A nanobody against a winged helix-turn-helix protein

The starting design was a 126-residue nanobody, modelled with its long CDR3 loop lying along the edge of a beta strand in the target, a winged helix-turn-helix domain-containing protein from Eubacteriales. All structures and binding outcomes here were estimated by computation, and none was measured.

Target sequence: MFGPLILYPERRSAVLNNTPLSLTPTEFDFLTYLVEHQDRAVSRDELLKNLWQYNWQADTRAADDLVKRLRRKLRECKSSVRIETVWGFGFRLEKESVS

Starting nanobody: QVQLVESGGGLVQPGGSLRLSCAASGSISRPYVSGWYRQAPGKQRELVAHIGIFGSTDYADSVKGRFTISRDNAKNTVYLQMNSLKPEDTAVYYCNEERVIVFYPDGTREESPGSWGQGTQVTVSS

Folding the sequences together gives this model.
């Protein structure tokens, strides 16, 4: 799948090949954050701080669970967008992962 | 970097028609979600019409059946056809484009930062 991913931050919606992705608001914010910081890995702590405004209510497992759901949704839509785990640290967007 | 250039405003009698145009210019951005807003003196800016990424339209109750929003993607232009105009339609009309981030398969990214036009006056009076 080679169409662009289109993100609408004000509405928290994403479109791939003119088809909306079914993302929750937090899933959208996570994906958008990685896109905005595509040049580096983003730590789990940074993600919790920036995506869960009330840090005291979330733990690091929330980010892992969210990534699992987001990966499934991206895979179901046959998106070329892939999220890489940086073990012991966090996540980043994978660069050109054609196998 | 998107510039919105509005045209088509003016003075018209009640019952008349005007067609507003909003042309987008700039390097790469295209209008994906566009809206027309208006602001009468002493009032807050209000949404008039909106056209979404799939062409769905939405209108304020006060203009339904009289106004039609449309888009020409080849020209990067959004239109507002205003029919059966009334004195209460008198306002400055603004077009707006929503912020968009486009992420391509090769990893490149483009953004439209969103934009507002400068406004065009519509006056409906005898």
């Amino acid at each position: 799948m080679f169409g662009p991913l289109i993100l609408y931050p004000e509405r928290r919606s994403a479109v791939l090949n003119n088809t909306p992705l079914s993302l929750t608001p937090t899933e959208f914010d996570f994906l958008t954050y990685l896109v905005e910081h595509q040049d580096r890995a983003v730590s789990r702590d940074e993600l919790l701080k920036n995506l869960w405004q009330y840090n005291w209510q979330a733990d690091t497992r929330a980010a892992d669970d969210l990534v699992k759901r987001l990966r499934r949704k991206l895979r179901e839509c046959k998106s070329s967008v892939r999220i890489e785990t940086v073990w012991g640290f966090g996540f980043r967007l994978e660069k050109e992962s054609v196998s | 970097q998107v510039q919105l250039v509005e045209s088509g405003g003016g003075l018209v009698q009640p019952g008349g028609s005007l067609r507003l145009s909003c042309a987008a210019s700039g390097s790469i951005s295209r209008p994906y979600v566009s809206g027309w807003y208006r602001q009468a003196p002493g009032k807050q800016r209000e949404l008039v019409a909106h056209i979404g990424i799939f062409g769905s339209t939405d209108y304020a109750d006060s203009v339904k059946g009289r106004f039609t929003i449309s888009r020409d993607n080849a020209k990067n232009t959004v239109y507002l056809q205003m029919n059966s105009l009334k004195p209460e339609d008198t306002a400055v009309y603004y077009c707006n484009e929503e912020r968009v981030i486009v992420f391509y398969p090769d990893g490149t990214r483009e953004e439209s930062p969103g934009s507002w036009g400068q406004g065009t006056q519509v006056t409906v009076s005898s």

Residues are numbered sequentially along each chain, without an antibody numbering scheme. In CDR3, Ile101 and Phe103 formed backbone hydrogen bonds with the target's Leu7 and Leu5, much as one strand pairs with another. On the side nearer the start of the loop, the binder's Glu98 and Arg99 made salt bridges with the target's Arg11 and Glu36. From CDR1 and CDR2, Val33 and Ile53 rested against the target's Tyr8. Each variant was compared with the baseline, the best design up to that point.

The first variant, F54V/D106E, left predicted binding essentially unchanged. In CDR2, Phe54 had leaned on the target's Asn18, which the smaller valine only grazed. In CDR3, Asp106 had no lasting partner, and the longer glutamate just brushed the target's Lys95 without forming a salt bridge. Neither substitution was kept.

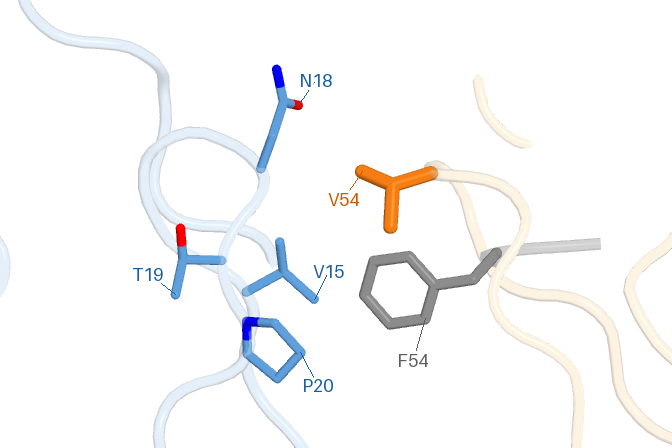
F54V beside the target's Val15, Asn18, Thr19 and Pro20, with the old side chain in gray, the new one in orange and target residues in blue. The close-ups each come from a single predicted structure, whose polar contacts are dashed; the description keeps to bonds found in a majority of the models.

With F103L, predicted binding stayed about the same. The phenylalanine ring had reached the target's Val35, Gln38, Val81 and Leu93, a largely hydrophobic patch. Leucine kept the backbone bond to Leu5 and nestled against Leu5 and Val35, giving up the other contacts. A sizeable aliphatic group could apparently stand in for the ring, but it offered no advantage, and Phe103 stayed.

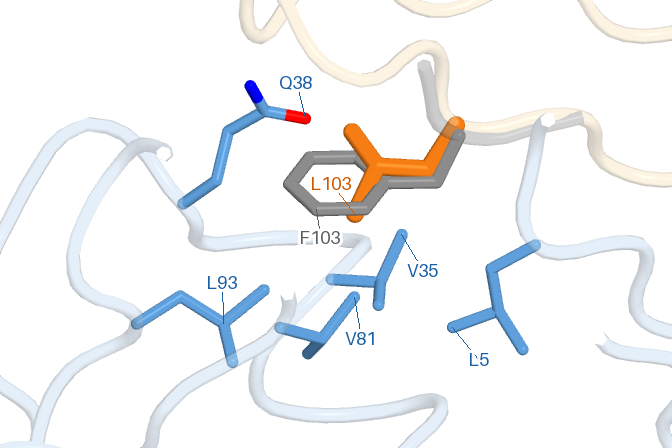
F103L among the target's Leu5, Val35, Gln38, Val81 and Leu93.

The pair F54I/G107L was computed to be roughly neutral. Isoleucine at 54 lost touch with the target. In CDR3, Leu107 exchanged glycine's backbone hydrogen bond to the target's Gln38 for contacts with Val81, Glu94 and Lys95, while the binder's Phe103 settled against the target's Leu5. A gain at one site may have offset a loss at the other. The starting design remained the baseline.

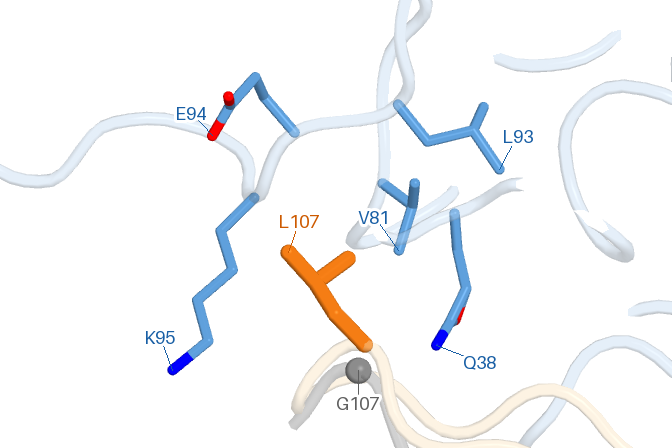
G107L with the target's Gln38, Val81, Leu93, Glu94 and Lys95.

Predicted binding was reduced by I101V/G107S. Ile101 had fitted against the target's Leu7, Pro9 and Glu36. Valine, one carbon shorter, preserved the backbone bond to Leu7 but lost that side-chain packing, whereas Ser107 bonded to Gln38 just as glycine had. The shortened side chain at 101 was the likelier cause, although the substitutions were not tested separately. Both were dropped.

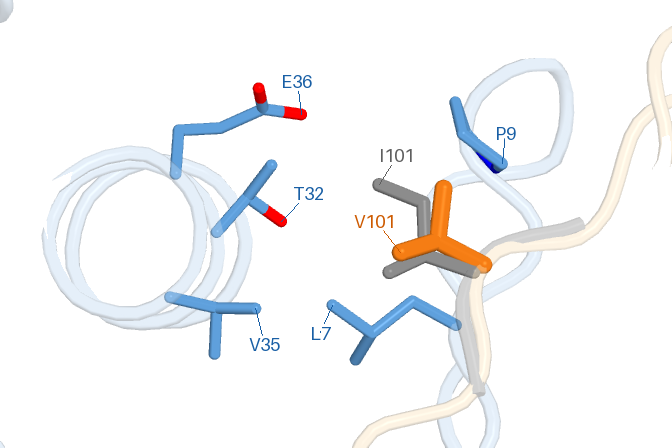
I101V near the target's Leu7, Pro9, Thr32, Val35 and Glu36.

G114T, toward the end of CDR3, was computed to be favorable. Glycine had made no consistent contact, and threonine only skimmed the target's Glu10, while the binder's Ile101 lost its packing against Leu7. These contacts did not explain the gain. One possibility is that a branched residue steadied the loop where glycine had left it flexible. Thr114 entered the baseline.

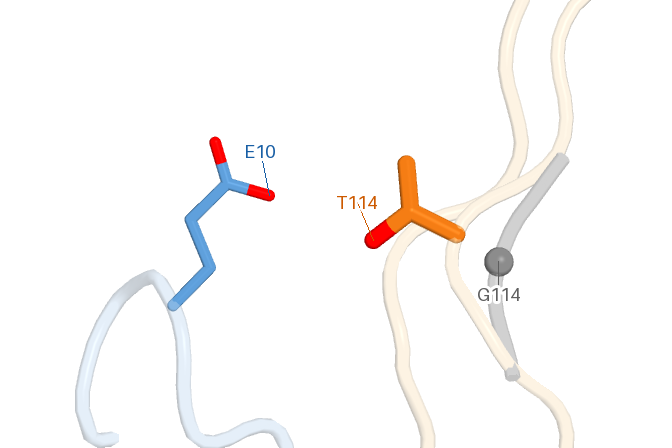
G114T next to the target's Glu10.

Next came R30V/T108S, and predicted binding improved. In CDR1, Arg30 had hardly reached the target's Ile6, but valine sat against it, a compact hydrophobic group on a hydrophobic strand residue. Position 108 in CDR3 stayed clear of the target either way. Elsewhere, the binder's Ile101 regained its packing with Leu7, and Val33 moved against the target's Arg11 as Glu98 eased off it, keeping the salt bridge. Both substitutions were carried forward.

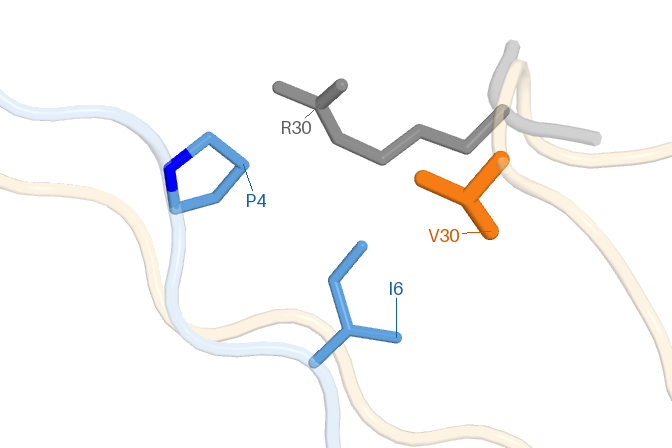
R30V by the target's Pro4 and Ile6.

E98W was computed to be strongly unfavorable. Glu98 had lain against the target's Glu10 and paired its charge with Arg11. Tryptophan touched both residues but could not form the salt bridge. New contacts from the binder's Ile53 to Val15 and from Arg99 to Glu10 did not compensate, and Pro105 left the target's Phe2. Even with another acid next door, the site seemed to suit a carboxylate far better than a bulky ring, so Glu98 was retained.

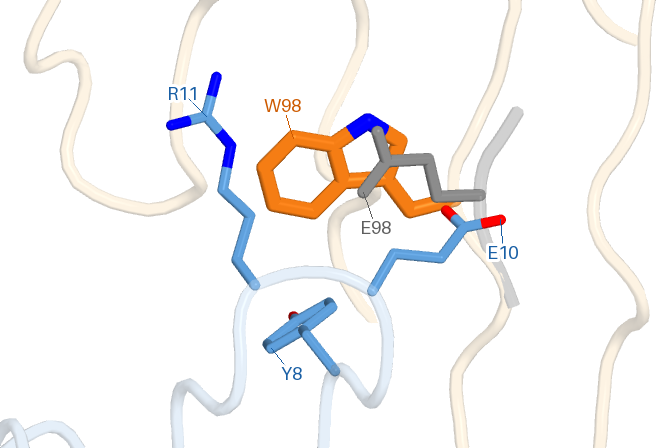
E98W facing the target's Tyr8, Glu10 and Arg11.

Returning to arginine in CDR1, with V30R, reduced predicted binding. The contact with the target's Ile6 disappeared, and the arginine made only a glancing approach to Tyr8. The binder's Pro31 also lost its backbone hydrogen bond to Tyr8, and Val33 drew away from Arg11. Because Ser108 was still present, this variant isolated the benefit of valine, which probably helped seat CDR1 along the strand. Val30 stayed.

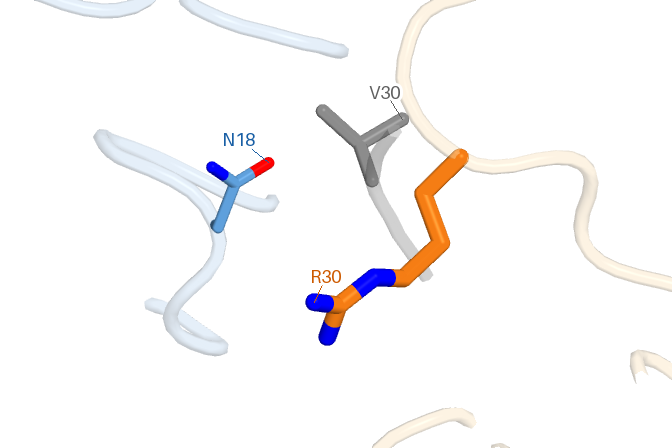
V30R with the target's Asn18, shown with the old binder laid onto the new pose.

The CDR3 substitution R109T was computed to be unfavorable. Arginine had stretched to the end of a target helix, hydrogen bonding to the backbone of Val35 and Glu36 and also to Gln38. Threonine managed only the bond to Gln38, and the binder's Gly107 lost its own bond to that residue. Helix ends expose carbonyl oxygens that suit a long, positively charged donor, and threonine was presumably too short to reach them. The baseline kept Arg109.

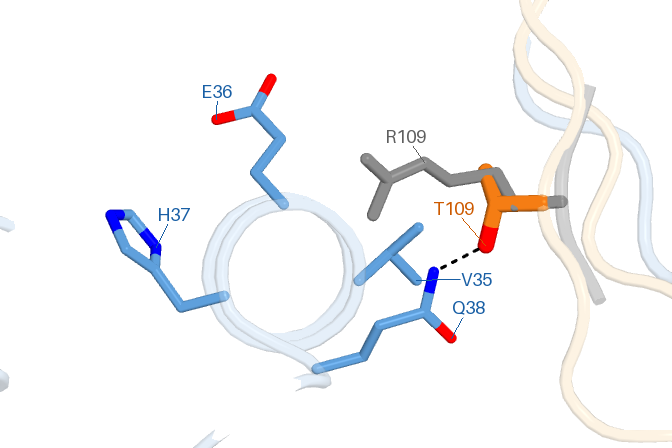
R109T alongside the target's Val35, Glu36, His37 and Gln38.

For R99Y, predicted binding was reduced. Tyrosine maintained arginine's contact with the target's Pro9 and added a backbone hydrogen bond to Glu10, but the salt bridge with Glu36 was gone. The binder's Val33 and Ile53 picked up contacts with Tyr8 and Val15, while Pro105 lost Phe2. The charge pair appeared to be worth more than the added contacts, and Arg99 remained.

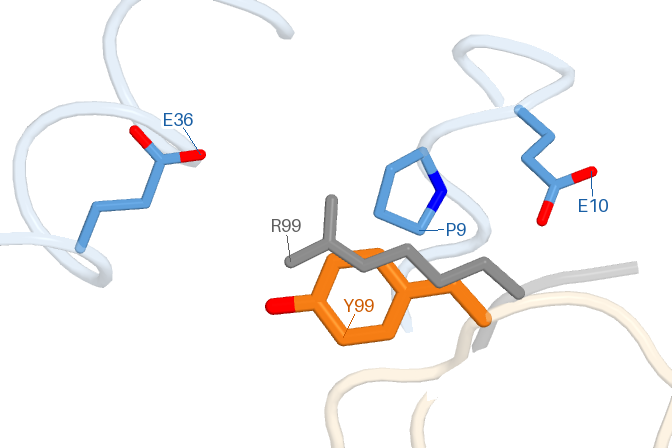
R99Y amid the target's Pro9, Glu10 and Glu36.

F103P/Y104W brought a large reduction in predicted binding. Phe103 had paired with the target's Leu5 and covered the hydrophobic patch, and Tyr104 had rested on Pro4. The variant could not be placed reliably on the target, so its contacts were unknown. Proline lacks an amide hydrogen and bends a strand, which could have spoiled the backbone pairing, but the tryptophan may also have contributed. Neither was adopted.

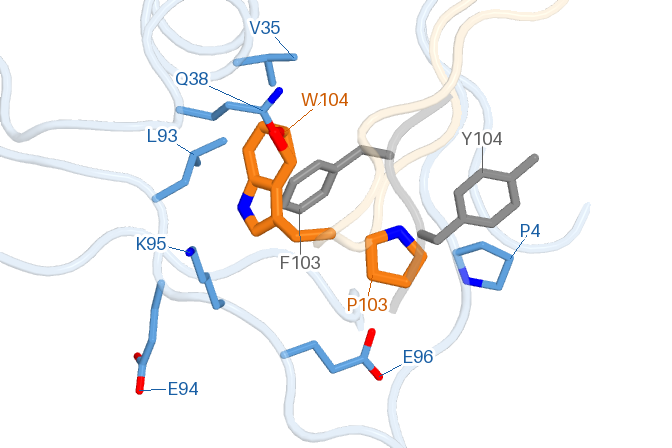
F103P/Y104W with the target's Pro4, Val35, Gln38 and Leu93 through Glu96.

F54Y/I101S was computed to be highly unfavorable. In this baseline Phe54 touched the target's Val15, Asn18 and Pro20, and tyrosine retained only Pro20. Ser101 held the backbone bond to Leu7 but shed isoleucine's packing with Leu7, Pro9 and Glu36. The binder also lost the Arg99 salt bridge, the contact of Phe103 with Val81, and the bond from Arg109 to Gln38. A small polar residue at 101 may have loosened the surrounding loop, consistent with the earlier variant containing valine there. The pair was discarded.

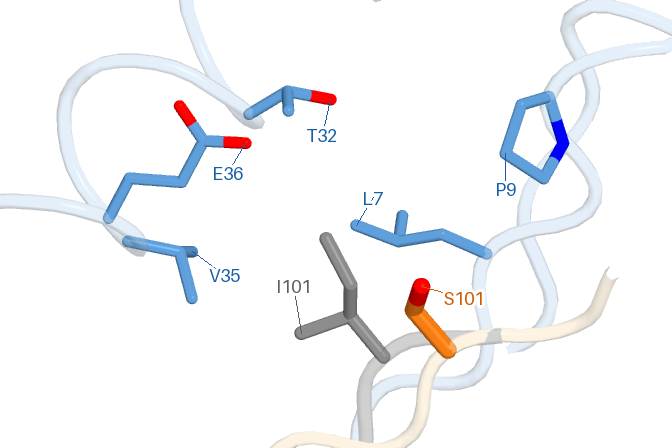
I101S against the target's Leu7, Pro9, Thr32, Val35 and Glu36.

Predicted binding was little changed by I53R in CDR2. Isoleucine had simply rested against the target's Tyr8. Arginine kept that contact, reached Val15, and hydrogen bonded to Tyr8 and Asn18, though the binder's Ile101 slipped off Pro9. The new bonds may only have repaid the cost of fixing a flexible, charged side chain and stripping away its water. Ile53 was left in place.

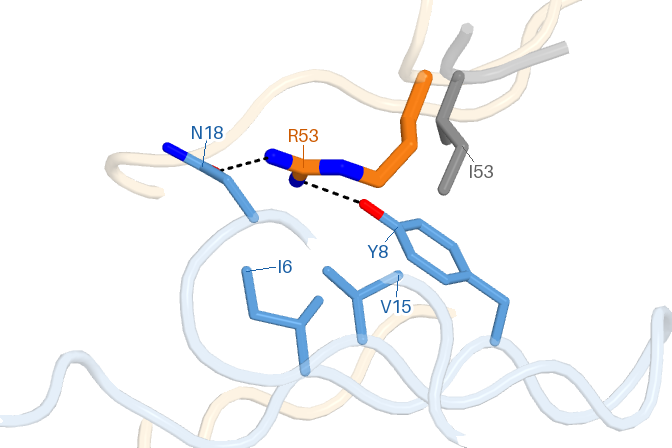
I53R near the target's Ile6, Tyr8, Val15 and Asn18.

With F103G/G107L, predicted binding was sharply reduced. No dependable bound arrangement emerged to compare with the baseline, where Phe103 met the target's Val35, Val81 and Leu93 and Gly107 bonded to Gln38. Since Leu107 had been tolerated in an earlier variant, suspicion fell on Gly103, which would leave the hydrophobic patch uncovered and make the strand more flexible. The baseline stood.

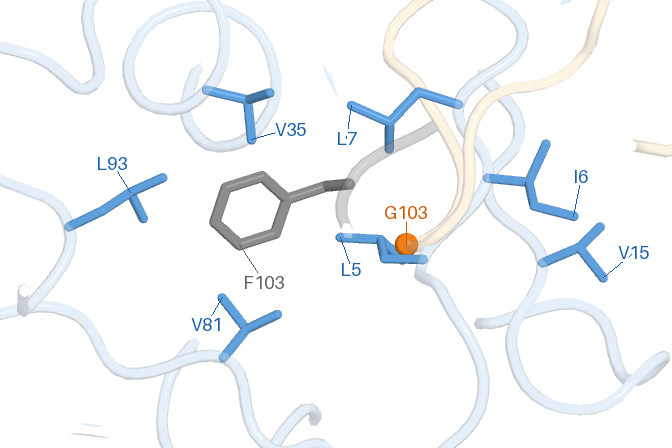
F103G with the target's Leu5, Leu7, Val35, Val81 and Leu93, the variant laid onto the earlier design's pose.

The combination F54Y/G107L was computed to be favorable. Tyr54 again touched only the target's Pro20, and Leu107 again traded the bond to Gln38 for contacts with Val81, Glu94 and Lys95. The binder's Phe103 gained Leu5, and Pro105 shifted from Phe2 to Ser80. Leucine plausibly extended the hydrophobic contact beside Phe103, but neither substitution was tried alone, and Leu107 had given no net gain with Ile54 on the starting design. The result did suggest that Ser101, rather than Tyr54, lay behind the loss when those two were paired. Tyr54 and Leu107 joined the baseline together.

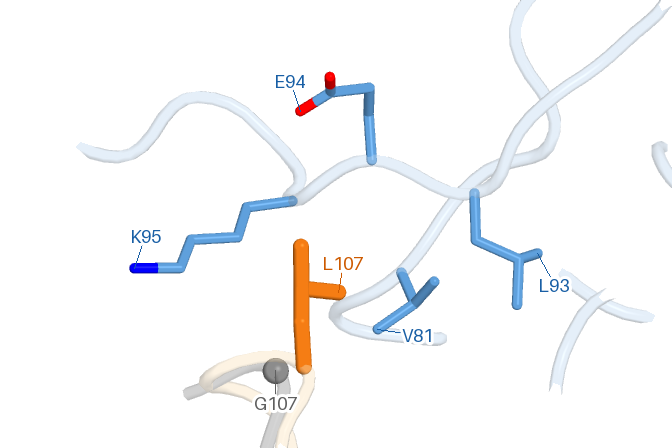
G107L beside the target's Val81, Leu93, Glu94 and Lys95.

F103N greatly reduced predicted binding. Phenylalanine had lain among the target's Leu5, Val35, Gln38, Val81 and Leu93, and with asparagine the nanobody's position became too uncertain to assign contacts. A small polar amide would be a poor match for that mostly nonpolar surface. This reading fitted the whole series at 103, where leucine was tolerated and the proline and glycine variants fared badly. Phe103 was kept.

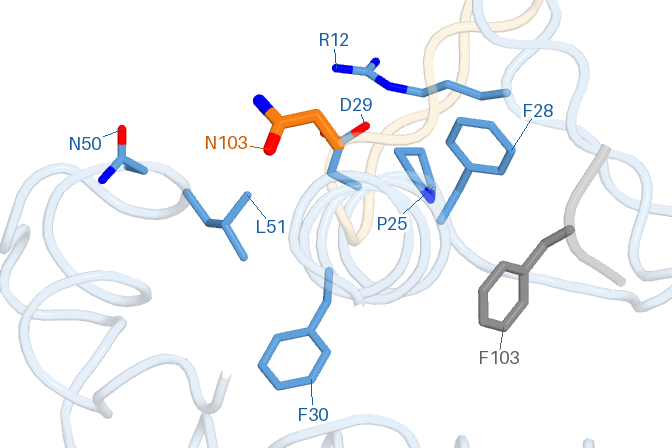
F103N with target residues including Arg12, Pro25, Phe28, Phe30 and Leu51, the variant laid onto the earlier design's pose.

The best design overall carried R30V/F54Y/G107L/T108S/G114T. Its predicted binding was much improved over the start, and its interface was modelled with confidence. In that model Thr114 formed a hydrogen bond with the target's Glu10.

Final nanobody: QVQLVESGGGLVQPGGSLRLSCAASGSISVPYVSGWYRQAPGKQRELVAHIGIYGSTDYADSVKGRFTISRDNAKNTVYLQMNSLKPEDTAVYYCNEERVIVFYPDLSREESPTSWGQGTQVTVSS

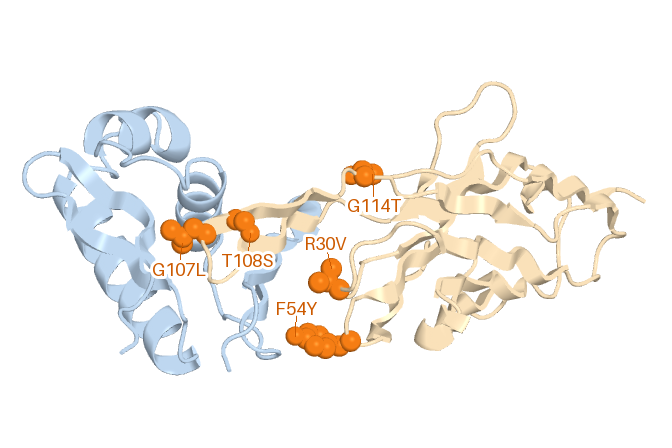
The whole final complex, with the target in pale blue, the binder in pale orange and the side chains that differ from the start as orange spheres.

Taken together, the predictions favored a CDR3 that paired its backbone with the target's Leu5 and Leu7 and backed that pairing with hydrophobic side chains. That meant isoleucine at binder position 101, against Leu7 and Pro9, and phenylalanine or leucine at 103, toward Leu5 and Val35. Around this core they favored specific charges: Glu98 for the target's Arg11, Arg99 for Glu36, and Arg109 for the backbone at the helix end.

At the margins, the predictions preferred valine to arginine at 30, threonine to glycine at 114, and Tyr54 with Leu107 as a pair, while position 53 accepted either isoleucine or arginine. The changes they argued against were shrinking the side chain at 101, putting a small polar or strand-breaking residue at 103, shortening Arg109, and trading either salt bridge for an aromatic ring.